Interviewer: The target is subunit IIA of a PTS lactose/cellobiose transporter from Erysipelotrichaceae, and the site is a mostly helical part of its surface. The binder is a nanobody of 117 residues.

Target sequence: MDLESSCMEMILHSGNARGYASEGVELLKQKNFEQAKQSIQKAQDEILISKRKHAELLRDLSSKSCNEINLLLIHAEDHVSSSDLALNFAVELFDIYEILGHRKEY

Starting nanobody: QWQLVESGGGLVQAGGSLRLSCTASGFTFSDASFGWYRQTAGNEREWVAFIFPSGIAFYADSVKGRFTISRDNAKNTVYLQMNSLKPEDTAVYYCAADKGTEGKVSWGQGTPVTVSS

Backbone model:
């Protein structure tokens, strides 16, 4: 797999993860907790694929003693990092909404 | 809400050329990056080409020298010029939009391309 194709896999799956995380948060605002949980799970599945591609890329670059840095690699790194962070916040928001829902039951 | 519409697909003989178009609406086109992907039955989508807002472009090894991605910000359109087509280029081609800081990737519905021998 070439460098550019690996970067594009990272961008694709990170973008999917970001989309599912955003959808999950919107569903939380609507109190649709089951669908929000499903969307967040889809986001987690996508970010794992991106992280695996990222780890493979780093191993390939290190083993080949290759220092290829280009705009596409920088863009892919930004996507993985920002989408992972957004997903972490979506998970935290889900937990907060769950806590608030239990208190109203109480 | 982003809308992407691909067009220009069809049947073409090996060695021929075809130009795909992707027209975008519902977002600031000039700030977005765009990609072309293709998919054959039973397989995952394969990346083909990518273009930044600046016009800097990247290509998969399988299409380098044969395909050119370009953009026309005035027409909100991204193009894929496909030359020297091979039967293995037969696929449904999808346009994807990458709007930077939003992190989302939006997809079109795809346009089929068939390359016959």
């Amino acid at each position: 797999m070439d460098l550019e194709s690996s970067c594009m896999e990272m961008i694709l799956h990170s973008g999917n993860a970001r989309g599912y995380a955003s959808e999950g948060v919107e569903l939380l605002k609507q109190k649709n907790f089951e669908q929000a949980k499903q969307s967040i799970q889809k986001a987690q599945d996508e970010i794992l694929i991106s992280k695996r591609k990222h780890a493979e890329l780093l191993r390939d670059l290190s083993s080949k003693s290759c220092n290829e840095i280009n705009l596409l690699l920088i863009h892919a790194e930004d996507h993985v990092s920002s989408s992972d962070l957004a997903l972490n916040f979506a998970v935290e928001l889900f937990d907060i909404y769950e806590i608030l829902g239990h208190r109203k039951e109480y | 809400q982003w809308q992407l519409v691909e067009s220009g697909g069809g049947l073409v003989q090996a060695g021929g050329s075809l130009r795909l178009s992707c027209t975008a609406s519902g977002f600031t086109f000039s700030d977005a990056s765009f990609g072309w992907y293709r998919q054959t039955a039973g397989n995952e989508r394969e990346w083909v080409a990518f273009i930044f807002p600046s016009g800097i472009a990247f290509y998969a090894d399988s299409v380098k020298g044969r395909f050119t991605i370009s953009r026309d910000n005035a027409k909100n359109t991204v193009y894929l010029q496909m030359n020297s087509l091979k039967p293995e280029d037969t696929a449904v081609y999808y346009c994807a939009a990458d709007k930077g800081t939003e992190g989302k990737v939006s997809w079109g519905q795809g346009t089929p391309v068939t390359v016959s021998s």

How do they meet?

Designer: All structures and outcomes here are computed rather than measured, with each effect resting on how a structure prediction model rates the interface. Numbering runs sequentially along each chain, without an antibody scheme. The binder's W47, F50, F52 and F58 cover a patch that includes the target's E4, M8, L71, L72 and H75, while its CDR3 loop reaches the target's G15, R18, H75 and H79.

Interviewer: What does F50S, in the binder's CDR2, do?

Designer: It is predicted to impair binding. The phenylalanine rests against the target's M8, L72 and H75, a surface that a small, polar serine probably cannot cover. The mutant cannot be placed reliably, so its contacts are unknown.

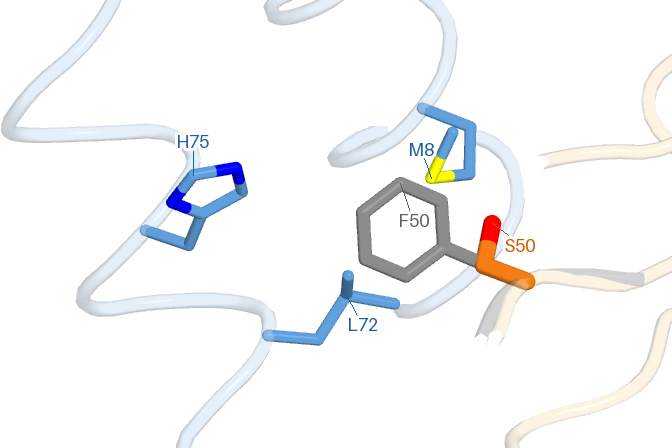
F50S is overlaid on the earlier design's pose, with the old side chain gray, the new one orange, and target M8, L72 and H75 blue. These views use one predicted model apiece and draw its polar contacts as dashes; the text counts only contacts that most of the models share.

Interviewer: And S33E, in CDR1?

Designer: The predicted effect is positive, and this mutant becomes the running best. Serine has no stable partner, whereas the longer glutamate hydrogen bonds to the target's H75 and H79. The binder's D98 gives up those histidines and forms a salt bridge with target R18, which also bonds to the backbone of binder G100. Binder I56 meets target L71 too, so the benefit may extend beyond the glutamate's own contacts.

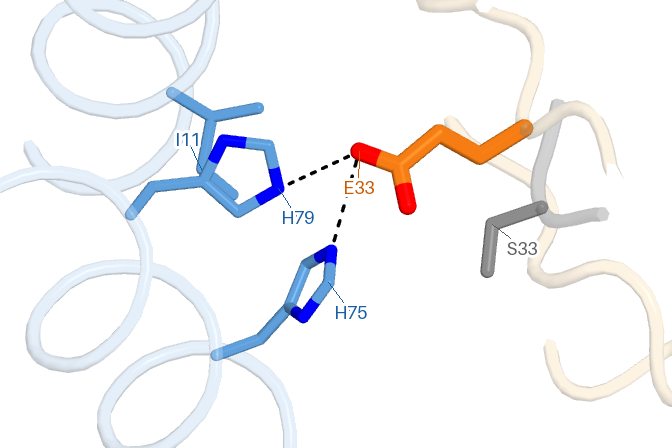
S33E is shown with target I11, H75 and H79.

Interviewer: With E33 in place, how does F50V fare?

Designer: Its predicted effect is negative. Valine keeps the contact with target M8 but loses L72 and H75, and the binder's F52 and I56 come away from target L71. Being hydrophobic seems insufficient without the ring's reach.

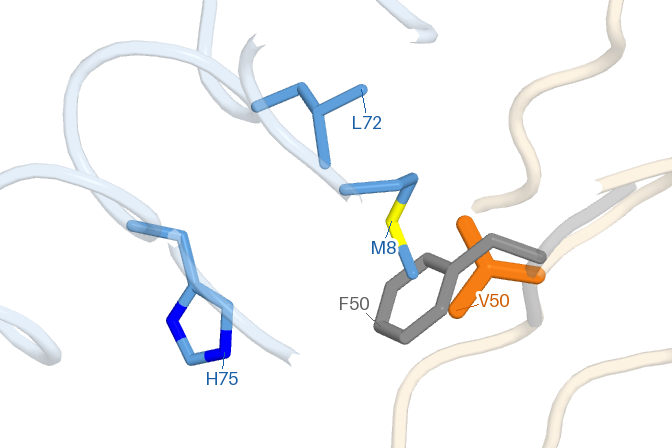
F50V is shown with target M8, L72 and H75.

Interviewer: What about F58L, further along CDR2?

Designer: That substitution is predicted to impair binding. Phenylalanine lies against the target's E4 and L72, and leucine trades E4 for L71. The binder's W47, F52 and I56 also lose contact with target S5, L72 and L71, respectively, suggesting that the ring helps seat its neighbours.

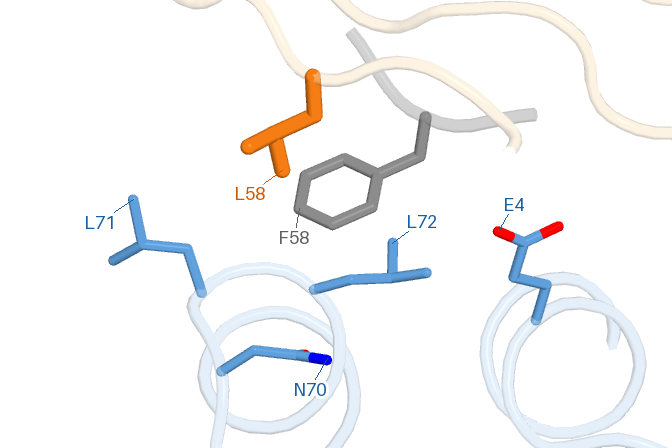
F58L appears beside target E4, N70, L71 and L72.

Interviewer: And F58I/Y59T, in the same stretch?

Designer: The pair has a negative predicted effect. Isoleucine holds target L72 but loses E4, which binder residue 59 only grazes in either form. The binder's F50 and F52 lose target L72, and its W47 loses target S5. This resembles F58L, though a contribution from Y59T cannot be excluded.

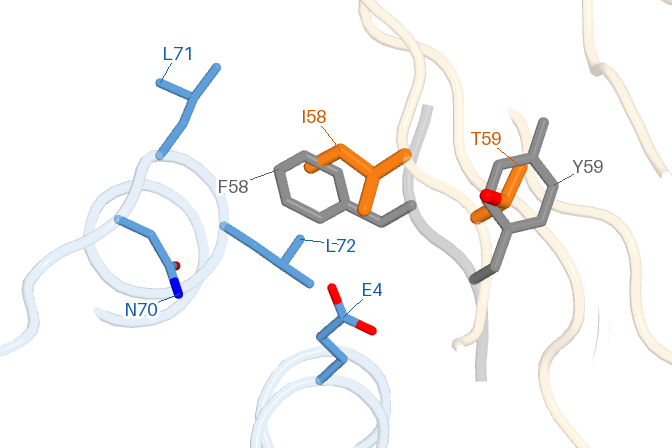
F58I/Y59T appears beside target E4, N70, L71 and L72.

Interviewer: Turning to CDR3, what comes of G100D?

Designer: Predicted binding is about the same, so glycine stays. A salt bridge to target R18 replaces a backbone hydrogen bond to that residue. Binder F58 gains target N70 and L71 while binder V105 loses target G15, and these exchanges may cancel out.

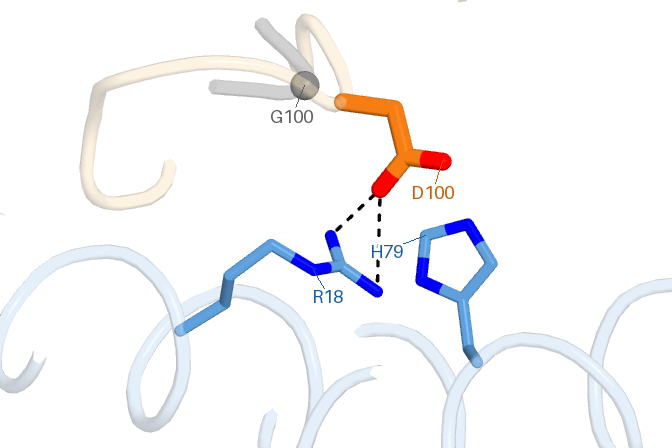
G100D is drawn with target R18 and H79.

Interviewer: How about G103S, in the same loop?

Designer: The predicted effect is neutral, and it is not kept. Glycine skims the target's G15 and G19, and serine finds no lasting partner for its hydroxyl. Binder F58 again picks up target N70 and L71, without evident benefit.

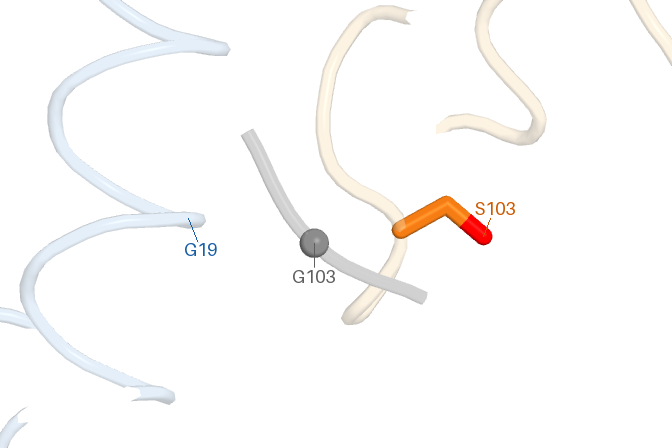
G103S is drawn with target G19.

Interviewer: What happens with F50D?

Designer: It is predicted to impair binding severely. No dependable placement emerges for this mutant, so the reason is an inference: aspartate removes the ring that covers target M8, L72 and H75, and its charge would be costly to bury against methionine and leucine.

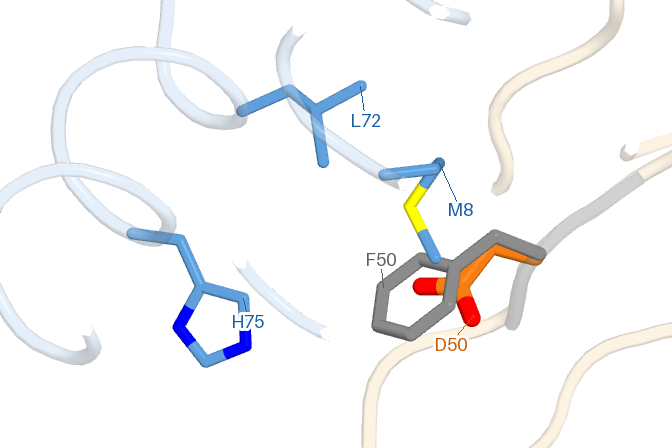
F50D is shown with target M8, L72 and H75.

Interviewer: And V105Y, in CDR3?

Designer: It leaves predicted binding essentially unchanged, so valine remains. Valine touches the target's L12 and G15, while tyrosine touches I11 and L12. Binder F58 gains target N70, but binder F50 loses target H75. The extra bulk appears only to redistribute the packing.

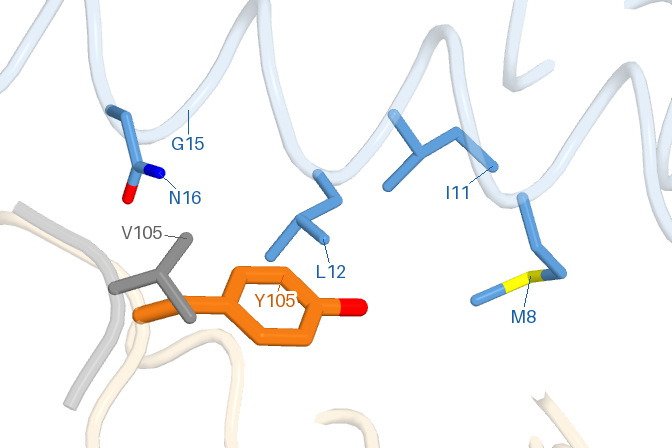
V105Y appears with target M8, I11, L12, G15 and N16.

Interviewer: What does F50L do?

Designer: The predicted effect is negative. Like valine, leucine retains target M8 and loses L72 and H75. The binder's F52, I56 and V105 also part from target L72, L71 and G15, respectively. A branched side chain apparently cannot stand in for the flat ring.

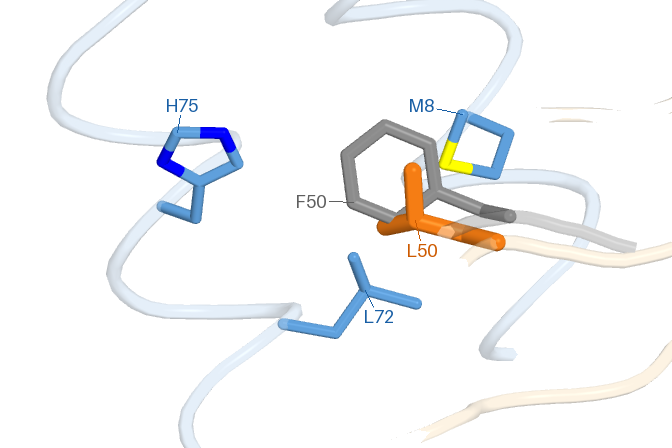
F50L is shown with target M8, L72 and H75.

Interviewer: How does K104P, in CDR3, fare?

Designer: It is predicted to improve binding and joins S33E in the running best. Lysine touches target G19 and forms a salt bridge with E23, whereas proline nestles against the target's N16, G19 and Y20. Glycine leaves a shallow spot on a helix that may suit a compact ring, and proline may also stiffen the loop. Meanwhile, binder D98 regains its hydrogen bond to target H79, and binder G100 loses its bond to target R18.

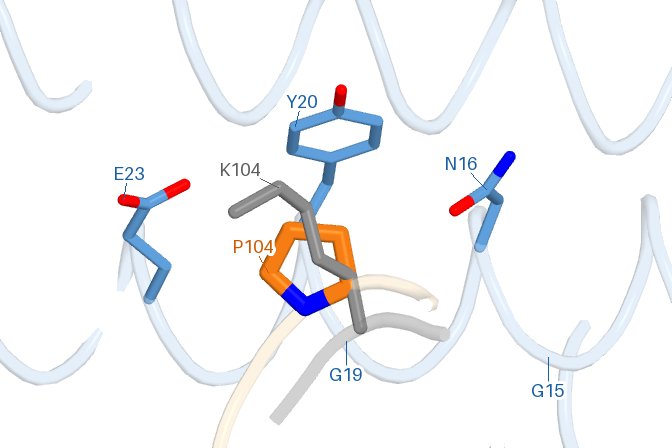
K104P is drawn with target G15, N16, G19, Y20 and E23.

Interviewer: And nearby, T101R?

Designer: The predicted effect is neutral, so the running best stands. Threonine leans on target R18, while arginine merely brushes target S22. Its positive charge finds no acidic partner, and the lost contact seems to cost little.

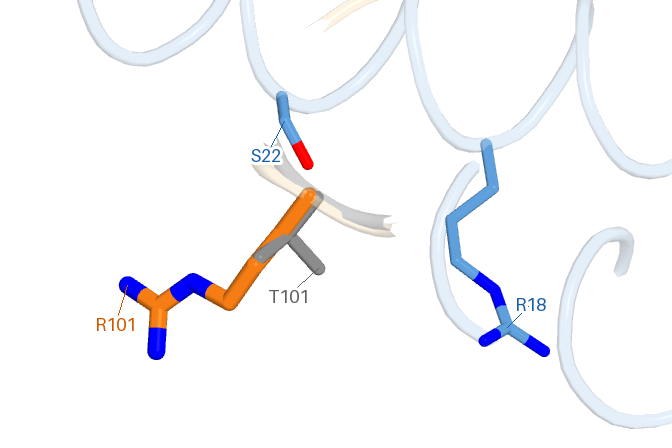
T101R is drawn with target R18 and S22.

Interviewer: What about F50W/G103L, spanning CDR2 and CDR3?

Designer: Together they are predicted to impair binding greatly. Tryptophan keeps target M8 but loses L72 and H75. Leucine, like the glycine before it, makes only glancing contact around target G19, and binder V105 loses target G15 and N16. Tryptophan may be too large, or leucine may distort CDR3, but this mutant cannot separate those possibilities.

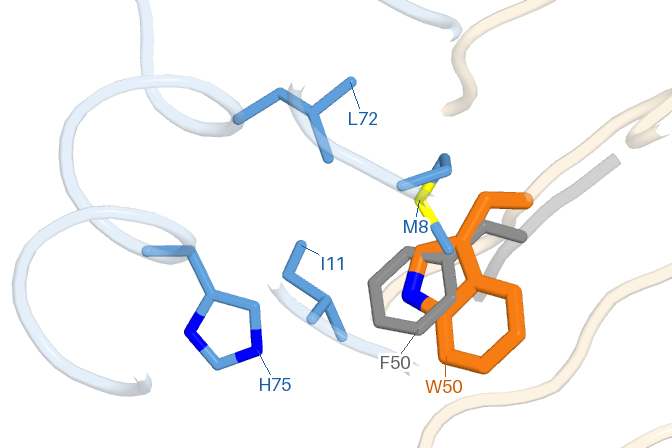
F50W appears with target M8, I11, L72 and H75.

Interviewer: What comes of D98W/T101N, both in CDR3?

Designer: The predicted effect is positive, and both enter the running best. Aspartate's hydrogen bond to target H79 gives way to a tryptophan lying across the target's M8, I11 and L12 and bonding to the I11 backbone. That nonpolar patch plausibly suits a broad ring with a hydrogen bond donor. Asparagine keeps threonine's contact with target R18, adds a hydrogen bond to it, and makes a backbone hydrogen bond with target S22. Binder P104 and V105 lose target G19 and G15, respectively. Neither substitution can be credited alone.

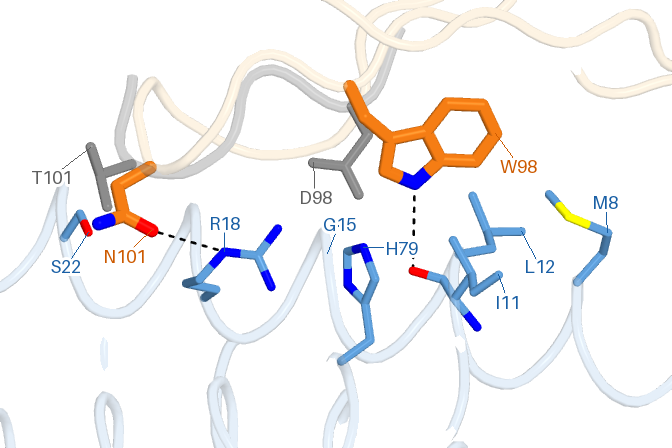
D98W/T101N is shown with target M8, I11, L12, G15, R18, S22 and H79.

Interviewer: And F52D, in CDR2?

Designer: It is predicted to improve binding and is carried forward. Phenylalanine contacts the target's L71, L72 and H75, yet aspartate has no consistent contact, and binder I56 loses target L71. The gains lie elsewhere: binder F50 reaches target I11, and the binder's E33 and N101 pick up hydrogen bonds to target H79 and S22, respectively. Removing the ring may let the rest settle better, but aspartate's own contacts do not explain the result.

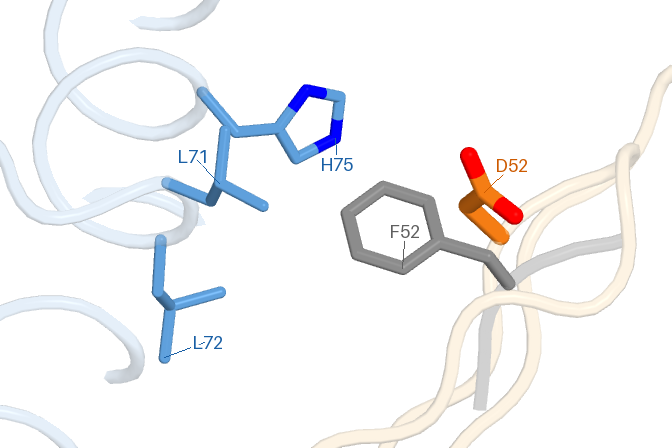
F52D is shown with target L71, L72 and H75.

Interviewer: What does G100Y do in CDR3?

Designer: Predicted binding hardly moves, and glycine is retained. Glycine lightly touches the target's R18 and G19. Tyrosine extends to H75 and H79 as well, but all its contacts are faint, presumably too faint to matter.

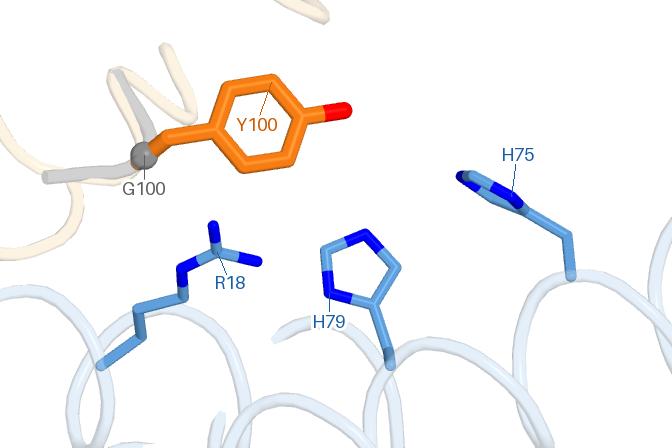
G100Y appears beside target R18, H75 and H79.

Interviewer: How about N101F, next to it?

Designer: This one is predicted to impair binding. Phenylalanine rests on the target's R18 and S22 and has a backbone hydrogen bond to S22, but it cannot make asparagine's side-chain bond to that serine. The added packing seems a poor exchange on this polar surface.

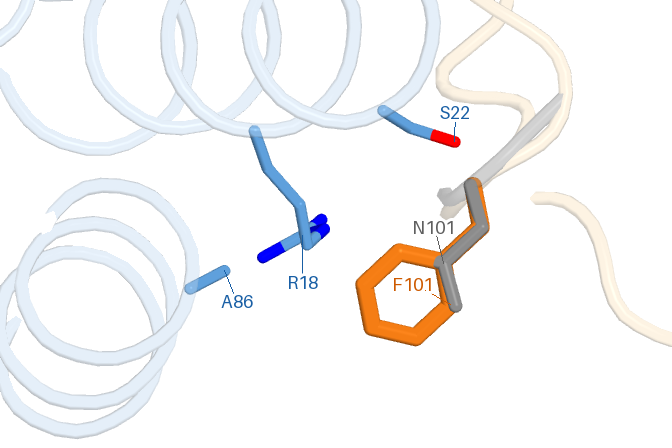
N101F appears beside target R18, S22 and A86.

Interviewer: And E33H/P104T, in CDR1 and CDR3?

Designer: The predicted effect is strongly negative. The mutant gives up the glutamate that bonds to target H75 and H79, along with the proline that fits against target N16, G19 and Y20. Its position on the target is too uncertain to describe new contacts, and either substitution or both could be responsible.

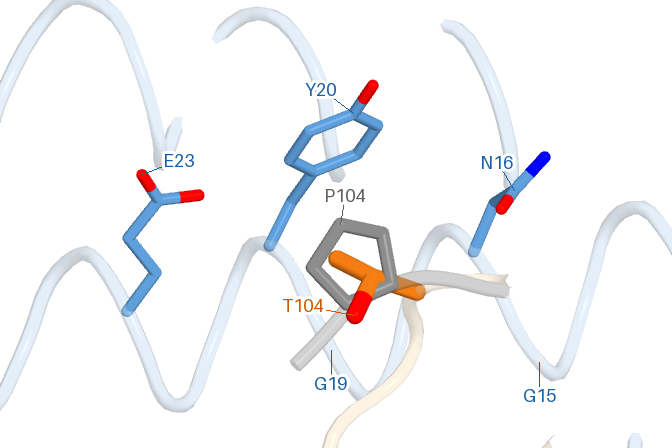
P104T is overlaid on the earlier design's pose, with target G15, N16, G19, Y20 and E23.

Interviewer: Which design ranks highest overall?

Designer: The one carrying S33E/F52D/D98W/T101N/K104P. It is predicted to bind far better than the start, and its interface is modelled with confidence.

Its sequence is: QWQLVESGGGLVQAGGSLRLSCTASGFTFSDAEFGWYRQTAGNEREWVAFIDPSGIAFYADSVKGRFTISRDNAKNTVYLQMNSLKPEDTAVYYCAAWKGNEGPVSWGQGTPVTVSS

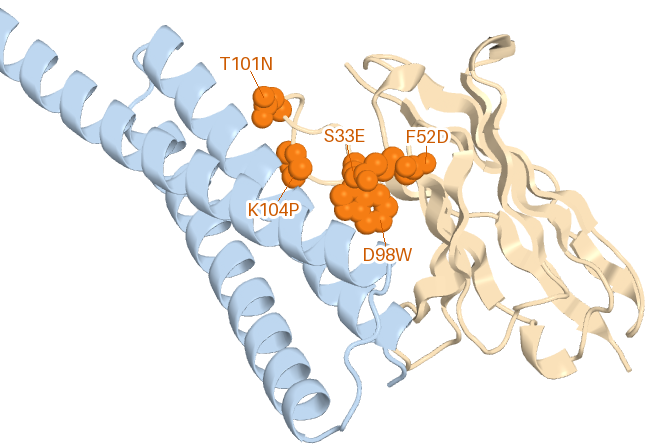
The whole final complex shows the target in pale blue and the binder in pale orange, with side chains that differ from the start as orange spheres.

Interviewer: So what does this target want from a binder?

Designer: The predictions favor aromatic rings over its nonpolar patches. In the binder, that means F50 against target M8, I11 and H75, and F58 against target L71 and L72, supported by framework W47 and W107 on target M8 and L12, respectively. They also favor binder W98 over target M8, I11 and L12, though it is assessed only together with N101.

Around that packing, they favor glutamate at binder position 33 for target H75 and H79, asparagine at 101 for target S22, and proline at 104 for the helix surface around target G19. The substitutions made singly at binder positions 100, 103 and 105 matter little.

They disfavor small, aliphatic or acidic replacements for F50, leucine at 58, phenylalanine at 101, and the combinations F58I/Y59T, F50W/G103L and E33H/P104T. Nor is every ring that touches the target worth keeping: at binder position 52, the predictions prefer an aspartate with no lasting contact to a phenylalanine lying on the surface.